Engineer: The target is H-NS/StpA-binding protein 2 from Budviciaceae.

Target sequence: MSDIDYLMMFRKCSNEDSLERLYDKLNYSLSDNGILANMYRAADHRRAELVAGKLFDLGKVPKSIWFQVK

Starting nanobody, numbered sequentially along the chain: QVQLVESGGGLVQPGGSLRLSCVASGFTISSDPSGIMGWFRQAPGKEREGLSLIFTTESGSTSYSDSVKGRFTISRDNAKNTVYLQMNSLKPEDTAVYYCVALLLEGSDLDNYWGQGTQVTVSS

Structure prediction before any mutation:
């Protein structure tokens, strides 16, 4: 599943600034016509991991963490 | 030095098929787990459109735009360091220059590489 492949790329980023730079480069370099849905989900997942200071398996980010992301 | 060379374009009738090839050099597709390769196209007067992506990881996950899903298939042959785009059920709207792209991650920095493109023309 490409969500995990994108997440492994985003996990190379240890802070919000490097994550947003990589996200912006991917978004600019790729199309948003349906090809990027998995990339968007993986980026949101990594944002949640950075907020919580820990890793989560896909689909396992607690709701309390999601309220802190944004 | 990273290079991407596309081939396989040409003139084809509606409903026909073509297979595009993209030969990569300067990196090894299966040994870069943080890389993405893919196909884009651009028709005259239109914005560049992403069609399909394939990861260079062992899993080789793929994705497709809605405009080509079900008609186009991306694949790779690691022994030949090559990515393919099999295009079936071609329509006049598929007429464009097709570009191979590689997005290679060094640390958290992404480098983009593009081929020179190959023309696909779908016409009666």
């Amino acid at each position: 599943m490409s969500d995990i492949d994108y997440l492994m790329m985003f996990r190379k980023c240890s802070n919000e600034d490097s994550l947003e730079r990589l996200y912006d480069k991917l978004n600019y370099s790729l199309s948003d016509n349906g090809i990027l849905a998995n990339m968007y989900r993986a980026a949101d997942h990594r944002r949640a991991e950075l907020v919580a200071g820990k890793l989560f398996d896909l689909g396992k980010v607690p709701k309390s963490i999601w309220f802190q992301v944004k | 030095q990273v290079q991407l060379v596309e081939s396989g374009g040409g003139l084809v009738q509606p409903g026909g098929s073509l297979r595009l090839s993209c030969v990569a050099s300067g990196f090894t597709i299966s040994s870069d787990p943080s890389g993405i390769m893919g196909w884009f196209r651009q028709a005259p007067g239109k914005e560049r459109e992403g069609l399909s992506l394939i990861f260079t990881t062992e899993s080789g996950s793929t994705s497709y735009s809605d405009s080509v899903k079900g008609r186009f298939t991306i694949s790779r042959d690691n022994a030949k360091n090559t990515v393919y785009l099999q295009m079936n059920s071609l329509k006049p709207e598929d007429t464009a220059v097709y570009y191979c792209v590689a997005l290679l991650l060094e640390g958290s920095d992404l480098d983009n590489y593009w081929g020179q493109g190959t023309q696909v023309t779908v016409s009666s």

All structures and binding effects discussed here are computed, not measured.

Verdict on Asp109Trp/Asn112Ile in the binder's CDR3?

Analyst: Beneficial, by prediction, so this candidate becomes the template. Asp109 has no steady contact, whereas tryptophan lies against target Arg21. Position 112 trades a hydrogen bond to target Ser29 for packing against target Lys25. The long stems of arginine and lysine plausibly suit nonpolar partners, though neither mutation can be credited alone.

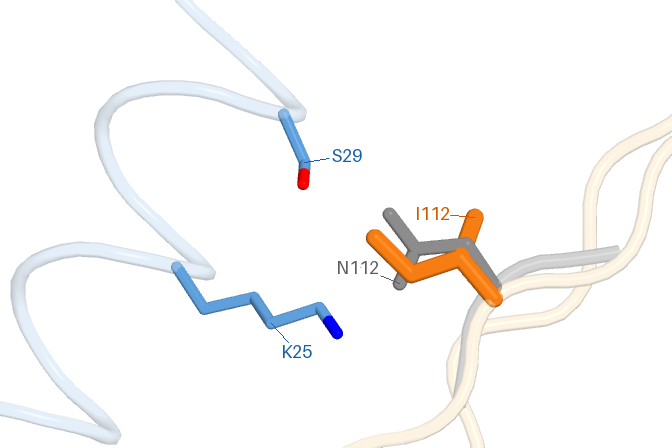
Asn112Ile beside target Lys25 and Ser29, with the old side chain gray, the new one orange and target residues blue. The close-ups each come from a single predicted structure, whose polar contacts are dashed; the text counts only contacts that most of the models share.

Engineer: Choose one label for Ile36Val/Ser108Tyr: beneficial, detrimental, or neutral.

Analyst: Detrimental, with a large predicted loss. In the template, Ile36 rests against target Tyr6 and Met9, while Ser108 touches target Cys13 and hydrogen-bonds to target Arg21. The candidate has no reliable bound structure, so lost packing from valine or crowding by tyrosine is conjecture.

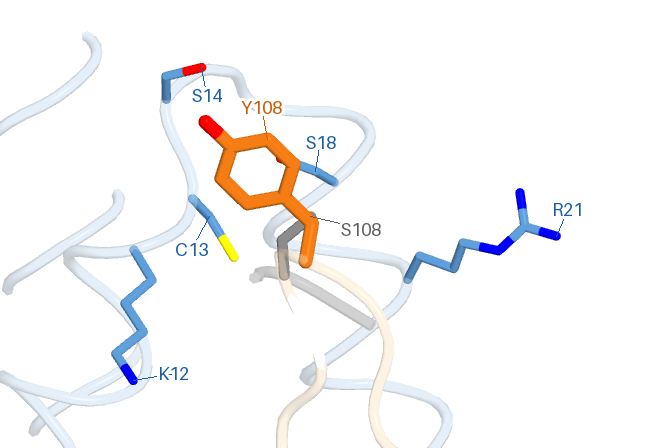
Ser108Tyr with target Lys12, Cys13, Ser14, Ser18 and Arg21.

Engineer: How does Thr57His/Gly107Asp look for binding?

Analyst: Poor; predicted binding deteriorates sharply, and the binder cannot be placed with confidence. Thr57 in CDR2 hydrogen-bonds to target Asp5, and Gly107 in CDR3 only grazes target Lys12. Histidine may not reproduce that bond, or the loop may need glycine's flexibility.

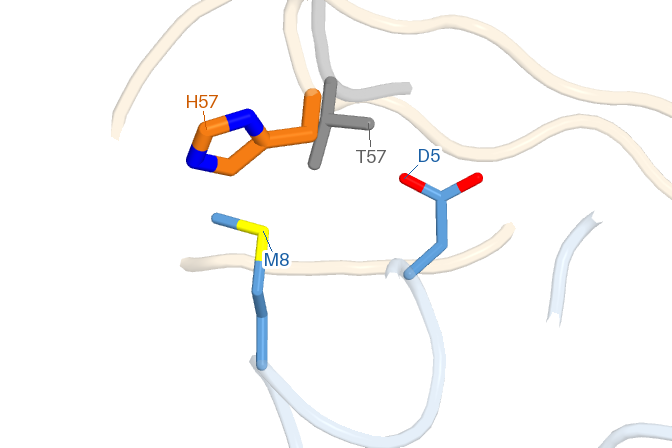
Thr57His with target Asp5 and Met8.

Engineer: Is Ser59Asn/Gly107Thr likely to strengthen binding?

Analyst: No, it is predicted to weaken it greatly, leaving no dependable pose. Ser59 also hydrogen-bonds to target Asp5, and asparagine may be too long for that geometry. Replacing Gly107, near target Lys12, could equally be responsible.

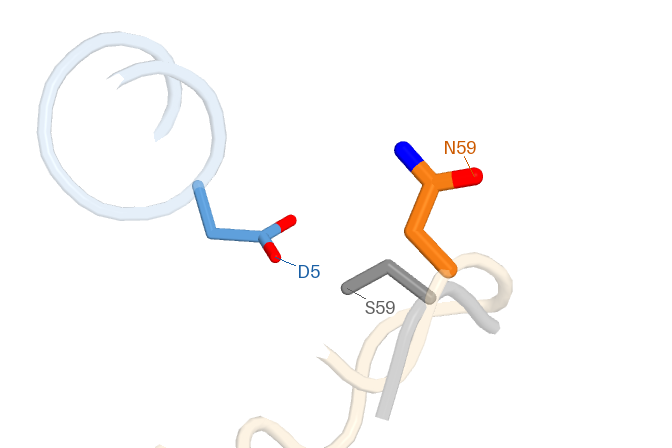
Ser59Asn with target Asp5.

Engineer: What's the binding verdict on Ser108Thr/Trp109Glu?

Analyst: Indifferent: no real predicted change, so the template stays. Thr108 touches target Ser18 as well as Cys13, but lacks serine's hydrogen bonds to target Arg21. Glu109 replaces tryptophan's packing against that arginine with a salt bridge. The gains and losses may cancel.

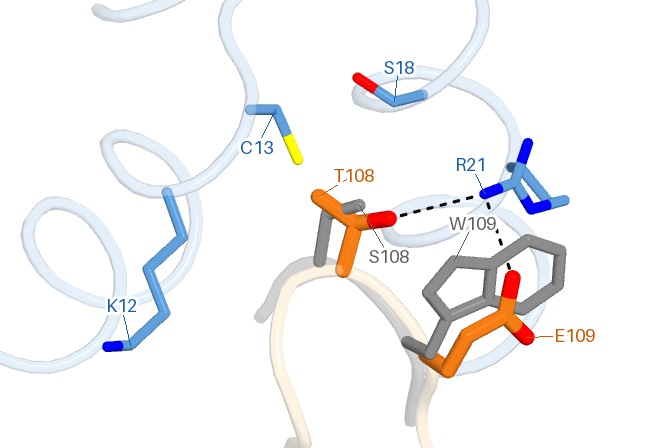
Ser108Thr/Trp109Glu with target Lys12, Cys13, Ser18 and Arg21.

Engineer: Verdict on Ile36Met/Ser108Thr?

Analyst: Beneficial in the predictions, and both mutations enter the template. Met36 in CDR1 keeps the contacts with target Tyr6 and Met9. Thr108 retains target Cys13 and the hydrogen bonds to Arg21 while reaching target Lys12 and Ser18, perhaps through its added methyl. Binder Ser34 also gains a hydrogen bond to that lysine. Either mutation could supply the benefit.

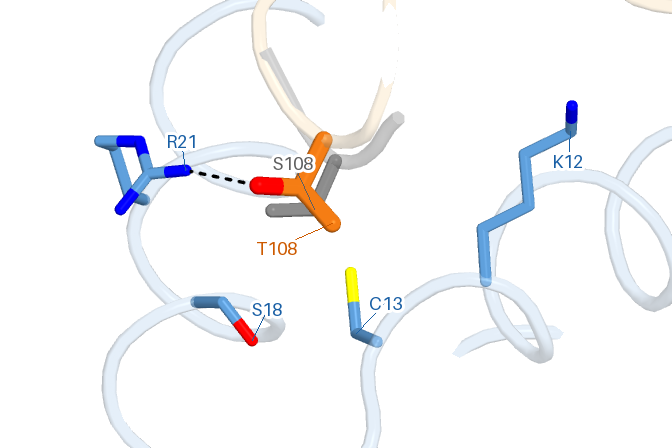
Ser108Thr with target Lys12, Cys13, Ser18 and Arg21.

Engineer: Is Thr57Val/Leu110Val beneficial, detrimental, or neutral?

Analyst: Detrimental, by a wide predicted margin. Valine resembles threonine in shape but has no hydroxyl, so position 57 loses its hydrogen bond to target Asp5. Leu110 spans target Leu22, Lys25 and Leu26, whereas the shorter valine misses Leu26. Both losses plausibly matter.

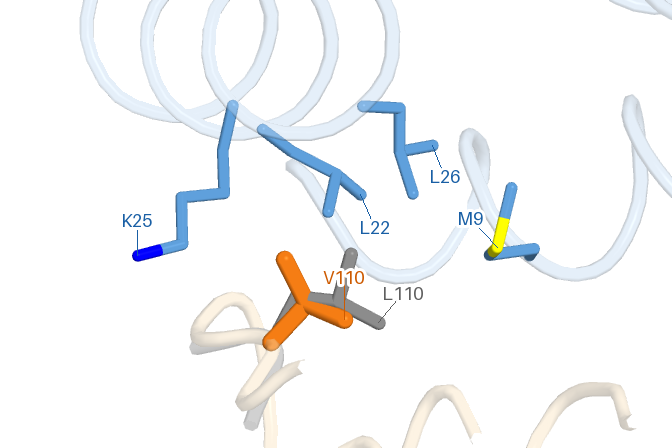
Leu110Val with target Met9, Leu22, Lys25 and Leu26.

Engineer: How does Thr108Ser/Ile112Asp look for binding?

Analyst: Poor; modelled binding deteriorates. Ser108 keeps the hydrogen bonds to target Arg21 but gives up target Lys12 and Ser18. Asp112 forms a salt bridge with target Lys25 in place of isoleucine's packing. A new charge pair need not help, since both charges must shed some water to form it.

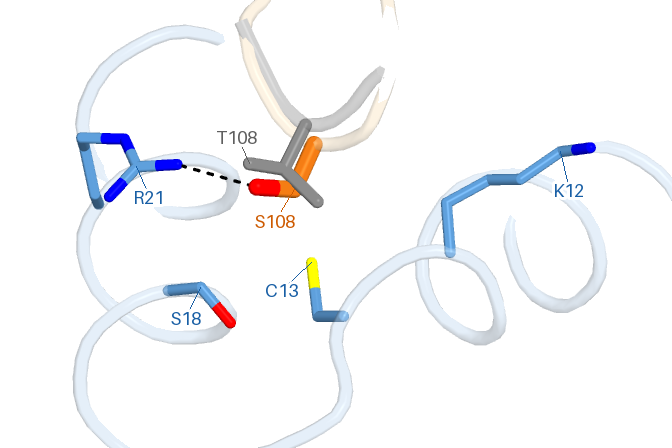
Thr108Ser with target Lys12, Cys13, Ser18 and Arg21.

Engineer: Is Phe55Tyr/Ser59Arg likely to strengthen binding?

Analyst: No, much weaker binding is predicted, with no trustworthy pose. In the template's CDR2, Phe55 nestles against target Ser2, Asp5 and Tyr6, and Ser59 bonds to that aspartate. Tyrosine's hydroxyl may not fit, or arginine may be too large despite its complementary charge.

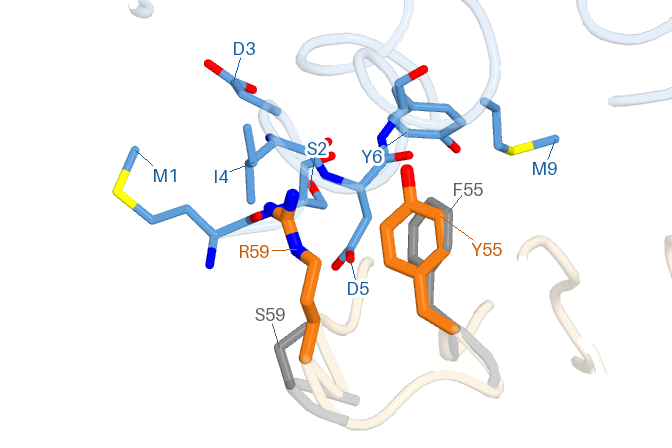
Phe55Tyr/Ser59Arg laid onto the template's pose, with target residues including Ser2, Asp5 and Tyr6.

Engineer: What's the binding verdict on Leu53Phe/Thr57Phe?

Analyst: Unfavorable: far weaker predicted binding. Phe53 meets target Leu30 and Ile35 as leucine does, but binder Phe40 loses its contact with Leu30, possibly through crowding. Phe57 still touches target Asp5 but cannot donate threonine's hydrogen bond.

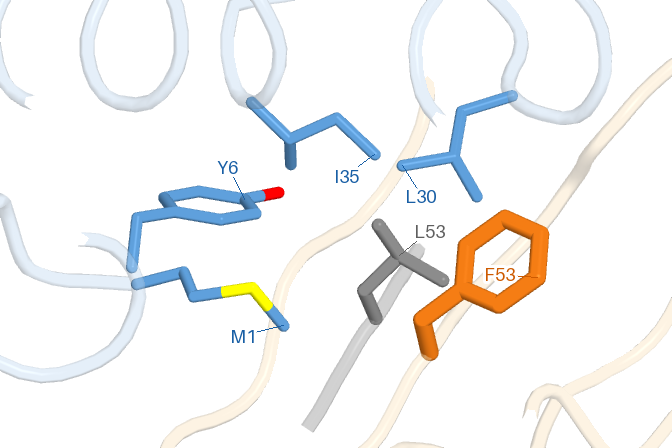
Leu53Phe with target Met1, Tyr6, Leu30 and Ile35.

Engineer: Verdict on Ser34Thr/Leu110Ile?

Analyst: Detrimental, as computed. Ser34 in CDR1 hydrogen-bonds to target Lys12, which threonine merely brushes. Ile110 keeps leucine's partners, target Leu22, Lys25 and Leu26. Both mutations add a branch next to the backbone, which may disturb the fit.

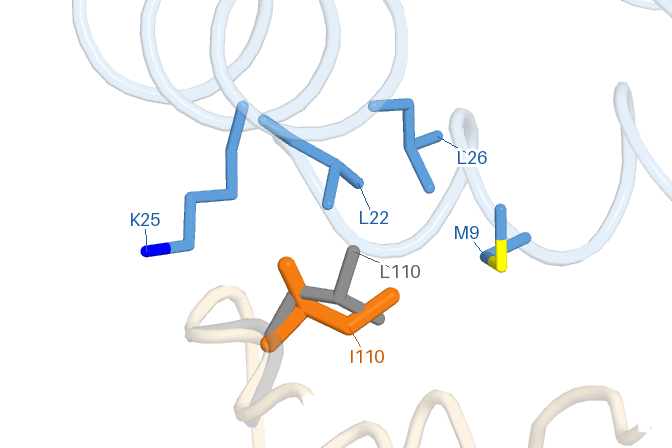
Leu110Ile with target Met9, Leu22, Lys25 and Leu26.

Engineer: Choose one label for Thr57Tyr/Leu110Asp: beneficial, detrimental, or neutral.

Analyst: Detrimental; the predicted loss is large and no convincing complex emerges. Aspartate would put a charge where Leu110 meets target Leu22 and Leu26, a cost that target Lys25 may not offset. Tyrosine's hydroxyl probably sits too far out to replace the bond from Thr57 to target Asp5.

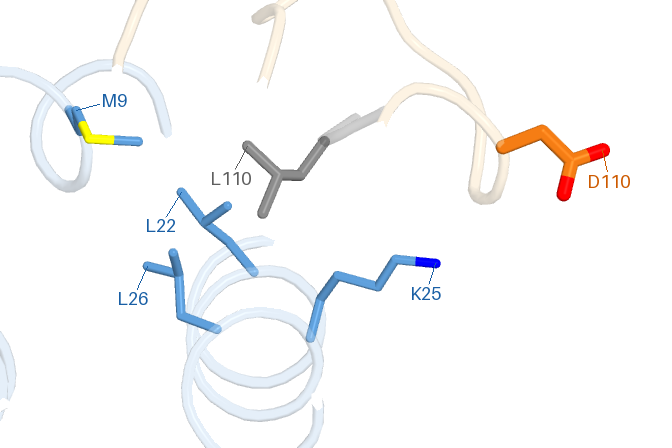
Leu110Asp laid onto the template's pose, with target Met9, Leu22, Lys25 and Leu26.

Engineer: How does Thr108Ser/Trp109Asp look for binding?

Analyst: Poor; binding is expected to weaken. Position 108 keeps only target Cys13, losing target Lys12, Ser18 and the hydrogen bonds to Arg21. Asp109 gives up tryptophan's contact with that arginine and finds no steady partner. It may be too short for the salt bridge glutamate makes.

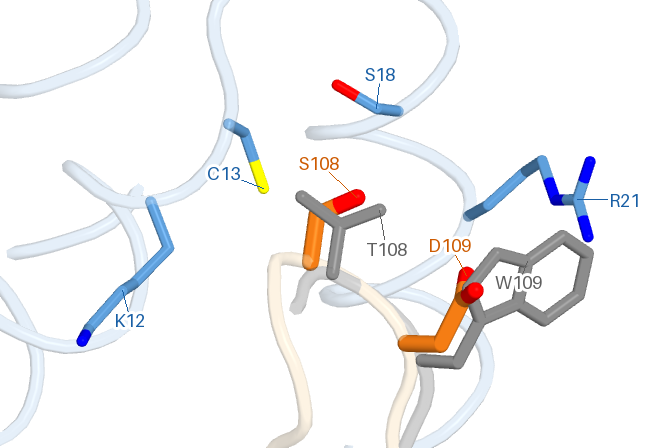
Thr108Ser/Trp109Asp with target Lys12, Cys13, Ser18 and Arg21.

Engineer: Is Asp32His/Leu53Val likely to strengthen binding?

Analyst: Yes, a large gain is predicted, and this becomes the template. Val53 keeps target Ile35 but releases target Leu30, which binder Met36 now reaches. Binder Phe40 and Ser63 gain contacts with target Ser29 and Ile35, respectively, so the smaller side chain may let its neighbors settle closer. Binder position 32 has no steady contact before or after, so contacts cannot explain any share it has in the gain.

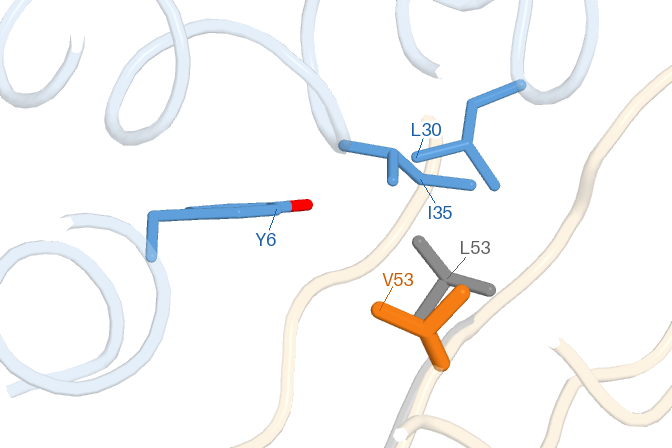
Leu53Val with target Tyr6, Leu30 and Ile35.

Engineer: What's the binding verdict on Phe55Ile/Leu103Ile?

Analyst: Unfavorable: much weaker computed binding. Ile55 touches target Met1 instead of Ser2, Asp5 and Tyr6, and position 103 nearly loses target Leu30. Binder Met36 also loses target Tyr6 and Leu30, and Thr57 its bond to target Asp5. The flat ring, the leucine or both may support the surrounding interface.

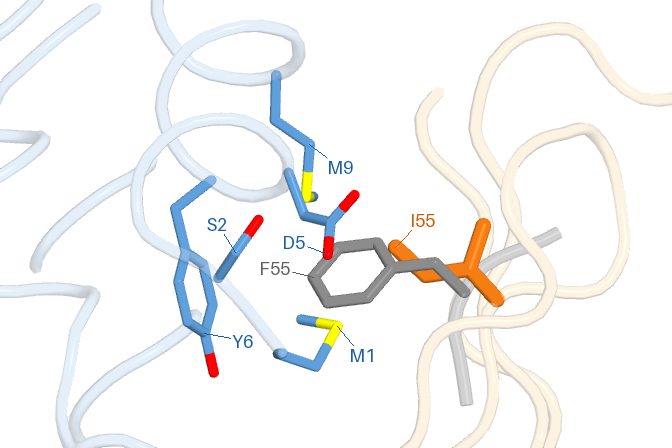
Phe55Ile with target Met1, Ser2, Asp5, Tyr6 and Met9.

Engineer: Verdict on Thr57Asp/Trp109Lys?

Analyst: Detrimental, heavily so by prediction, with no reliable placement of the binder. Thr57 bonds to target Asp5 and Trp109 leans on target Arg21, so each mutation would bring like charges together. Repulsion is a reasonable inference.

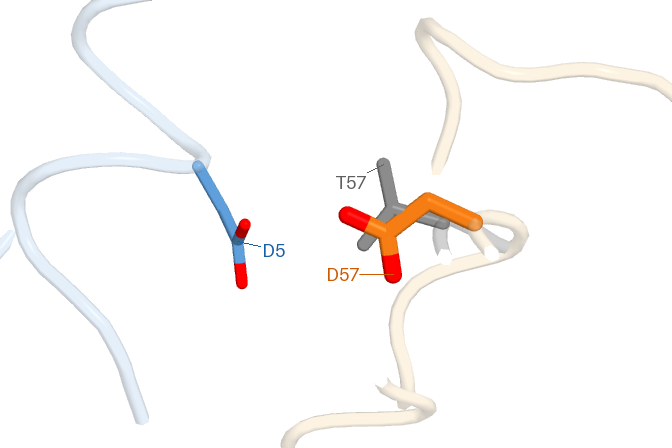
Thr57Asp with target Asp5.

Engineer: Is Thr57Ser/Thr108Ser beneficial, detrimental, or neutral?

Analyst: Neutral in the predictions, so the template keeps both threonines. The serines preserve the hydrogen bonds to target Asp5 and Arg21, while losing packing against target Asp5 and Ser18. In this template, the hydroxyls appear to matter more than the methyls.

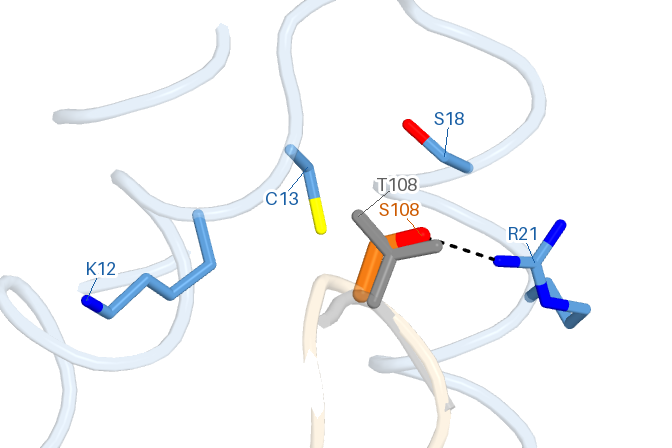
Thr108Ser with target Lys12, Cys13, Ser18 and Arg21.

Engineer: How does Ser61Ala/Ile112Thr look for binding?

Analyst: Poor; predicted binding deteriorates. Ser61 hydrogen-bonds to target Asp5 and the backbone of target Met1, whereas alanine only rests against target Ser2. Thr112 skims target Lys25 and Ser29 without isoleucine's packing against the lysine. Either loss could account for the decline.

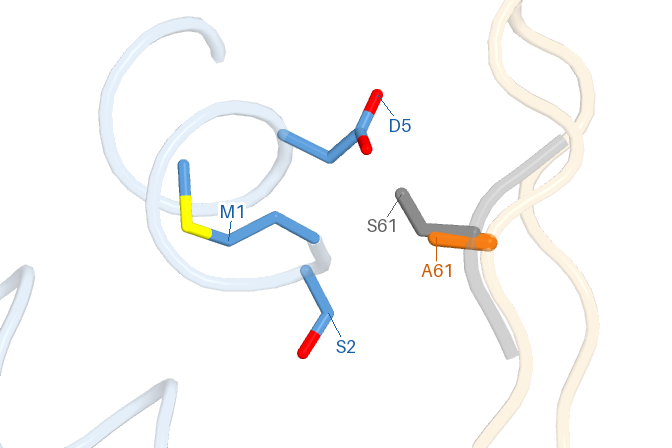
Ser61Ala with target Met1, Ser2 and Asp5.

Engineer: Which design comes out best overall?

Analyst: The one carrying Asp32His/Ile36Met/Leu53Val/Ser108Thr/Asp109Trp/Asn112Ile. It is predicted to bind far better than the starting nanobody, with a confidently modelled interface.

Its sequence: QVQLVESGGGLVQPGGSLRLSCVASGFTISSHPSGMMGWFRQAPGKEREGLSVIFTTESGSTSYSDSVKGRFTISRDNAKNTVYLQMNSLKPEDTAVYYCVALLLEGTWLDIYWGQGTQVTVSS

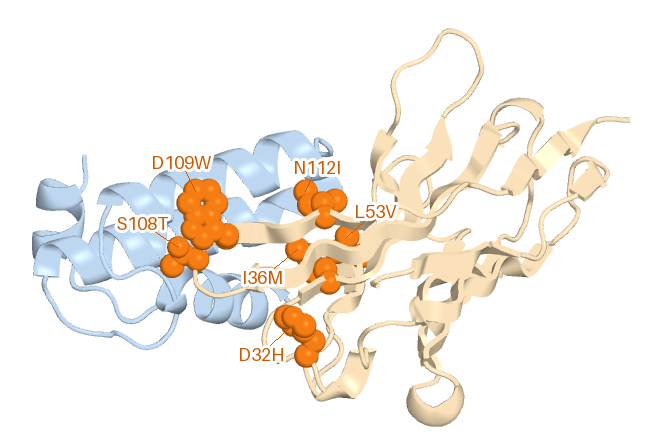
The whole final complex, with the target pale blue, the binder pale orange and side chains that differ from the start as orange spheres.

Engineer: What does this target want from a binder?

Analyst: The predictions favor small hydroxyl side chains at binder positions 57, 59 and 61 around target Asp5, with Phe55 against target Ser2, Asp5 and Tyr6. They also favor fitted nonpolar packing: Met36 on target Tyr6, Met9 and Leu30, Phe40 and Leu103 on that same leucine, and a compact Val53 on target Ile35.

In CDR3, they favor Leu110 across target Leu22, Lys25 and Leu26, with Ile112 along the lysine. Target Arg21 is best served by threonine or serine at 108 and tryptophan at 109, where glutamate may also do. Binder Leu105 contacts target Met9, Lys12 and Leu22, but is never varied.

Because the mutations come in pairs, these preferences are inferences. The predictions argue against bulky or hydroxyl-free replacements in the cluster around target Asp5, like charges facing target Asp5 or Arg21, shortening or charging binder position 110, and replacing binder Phe55 or Gly107.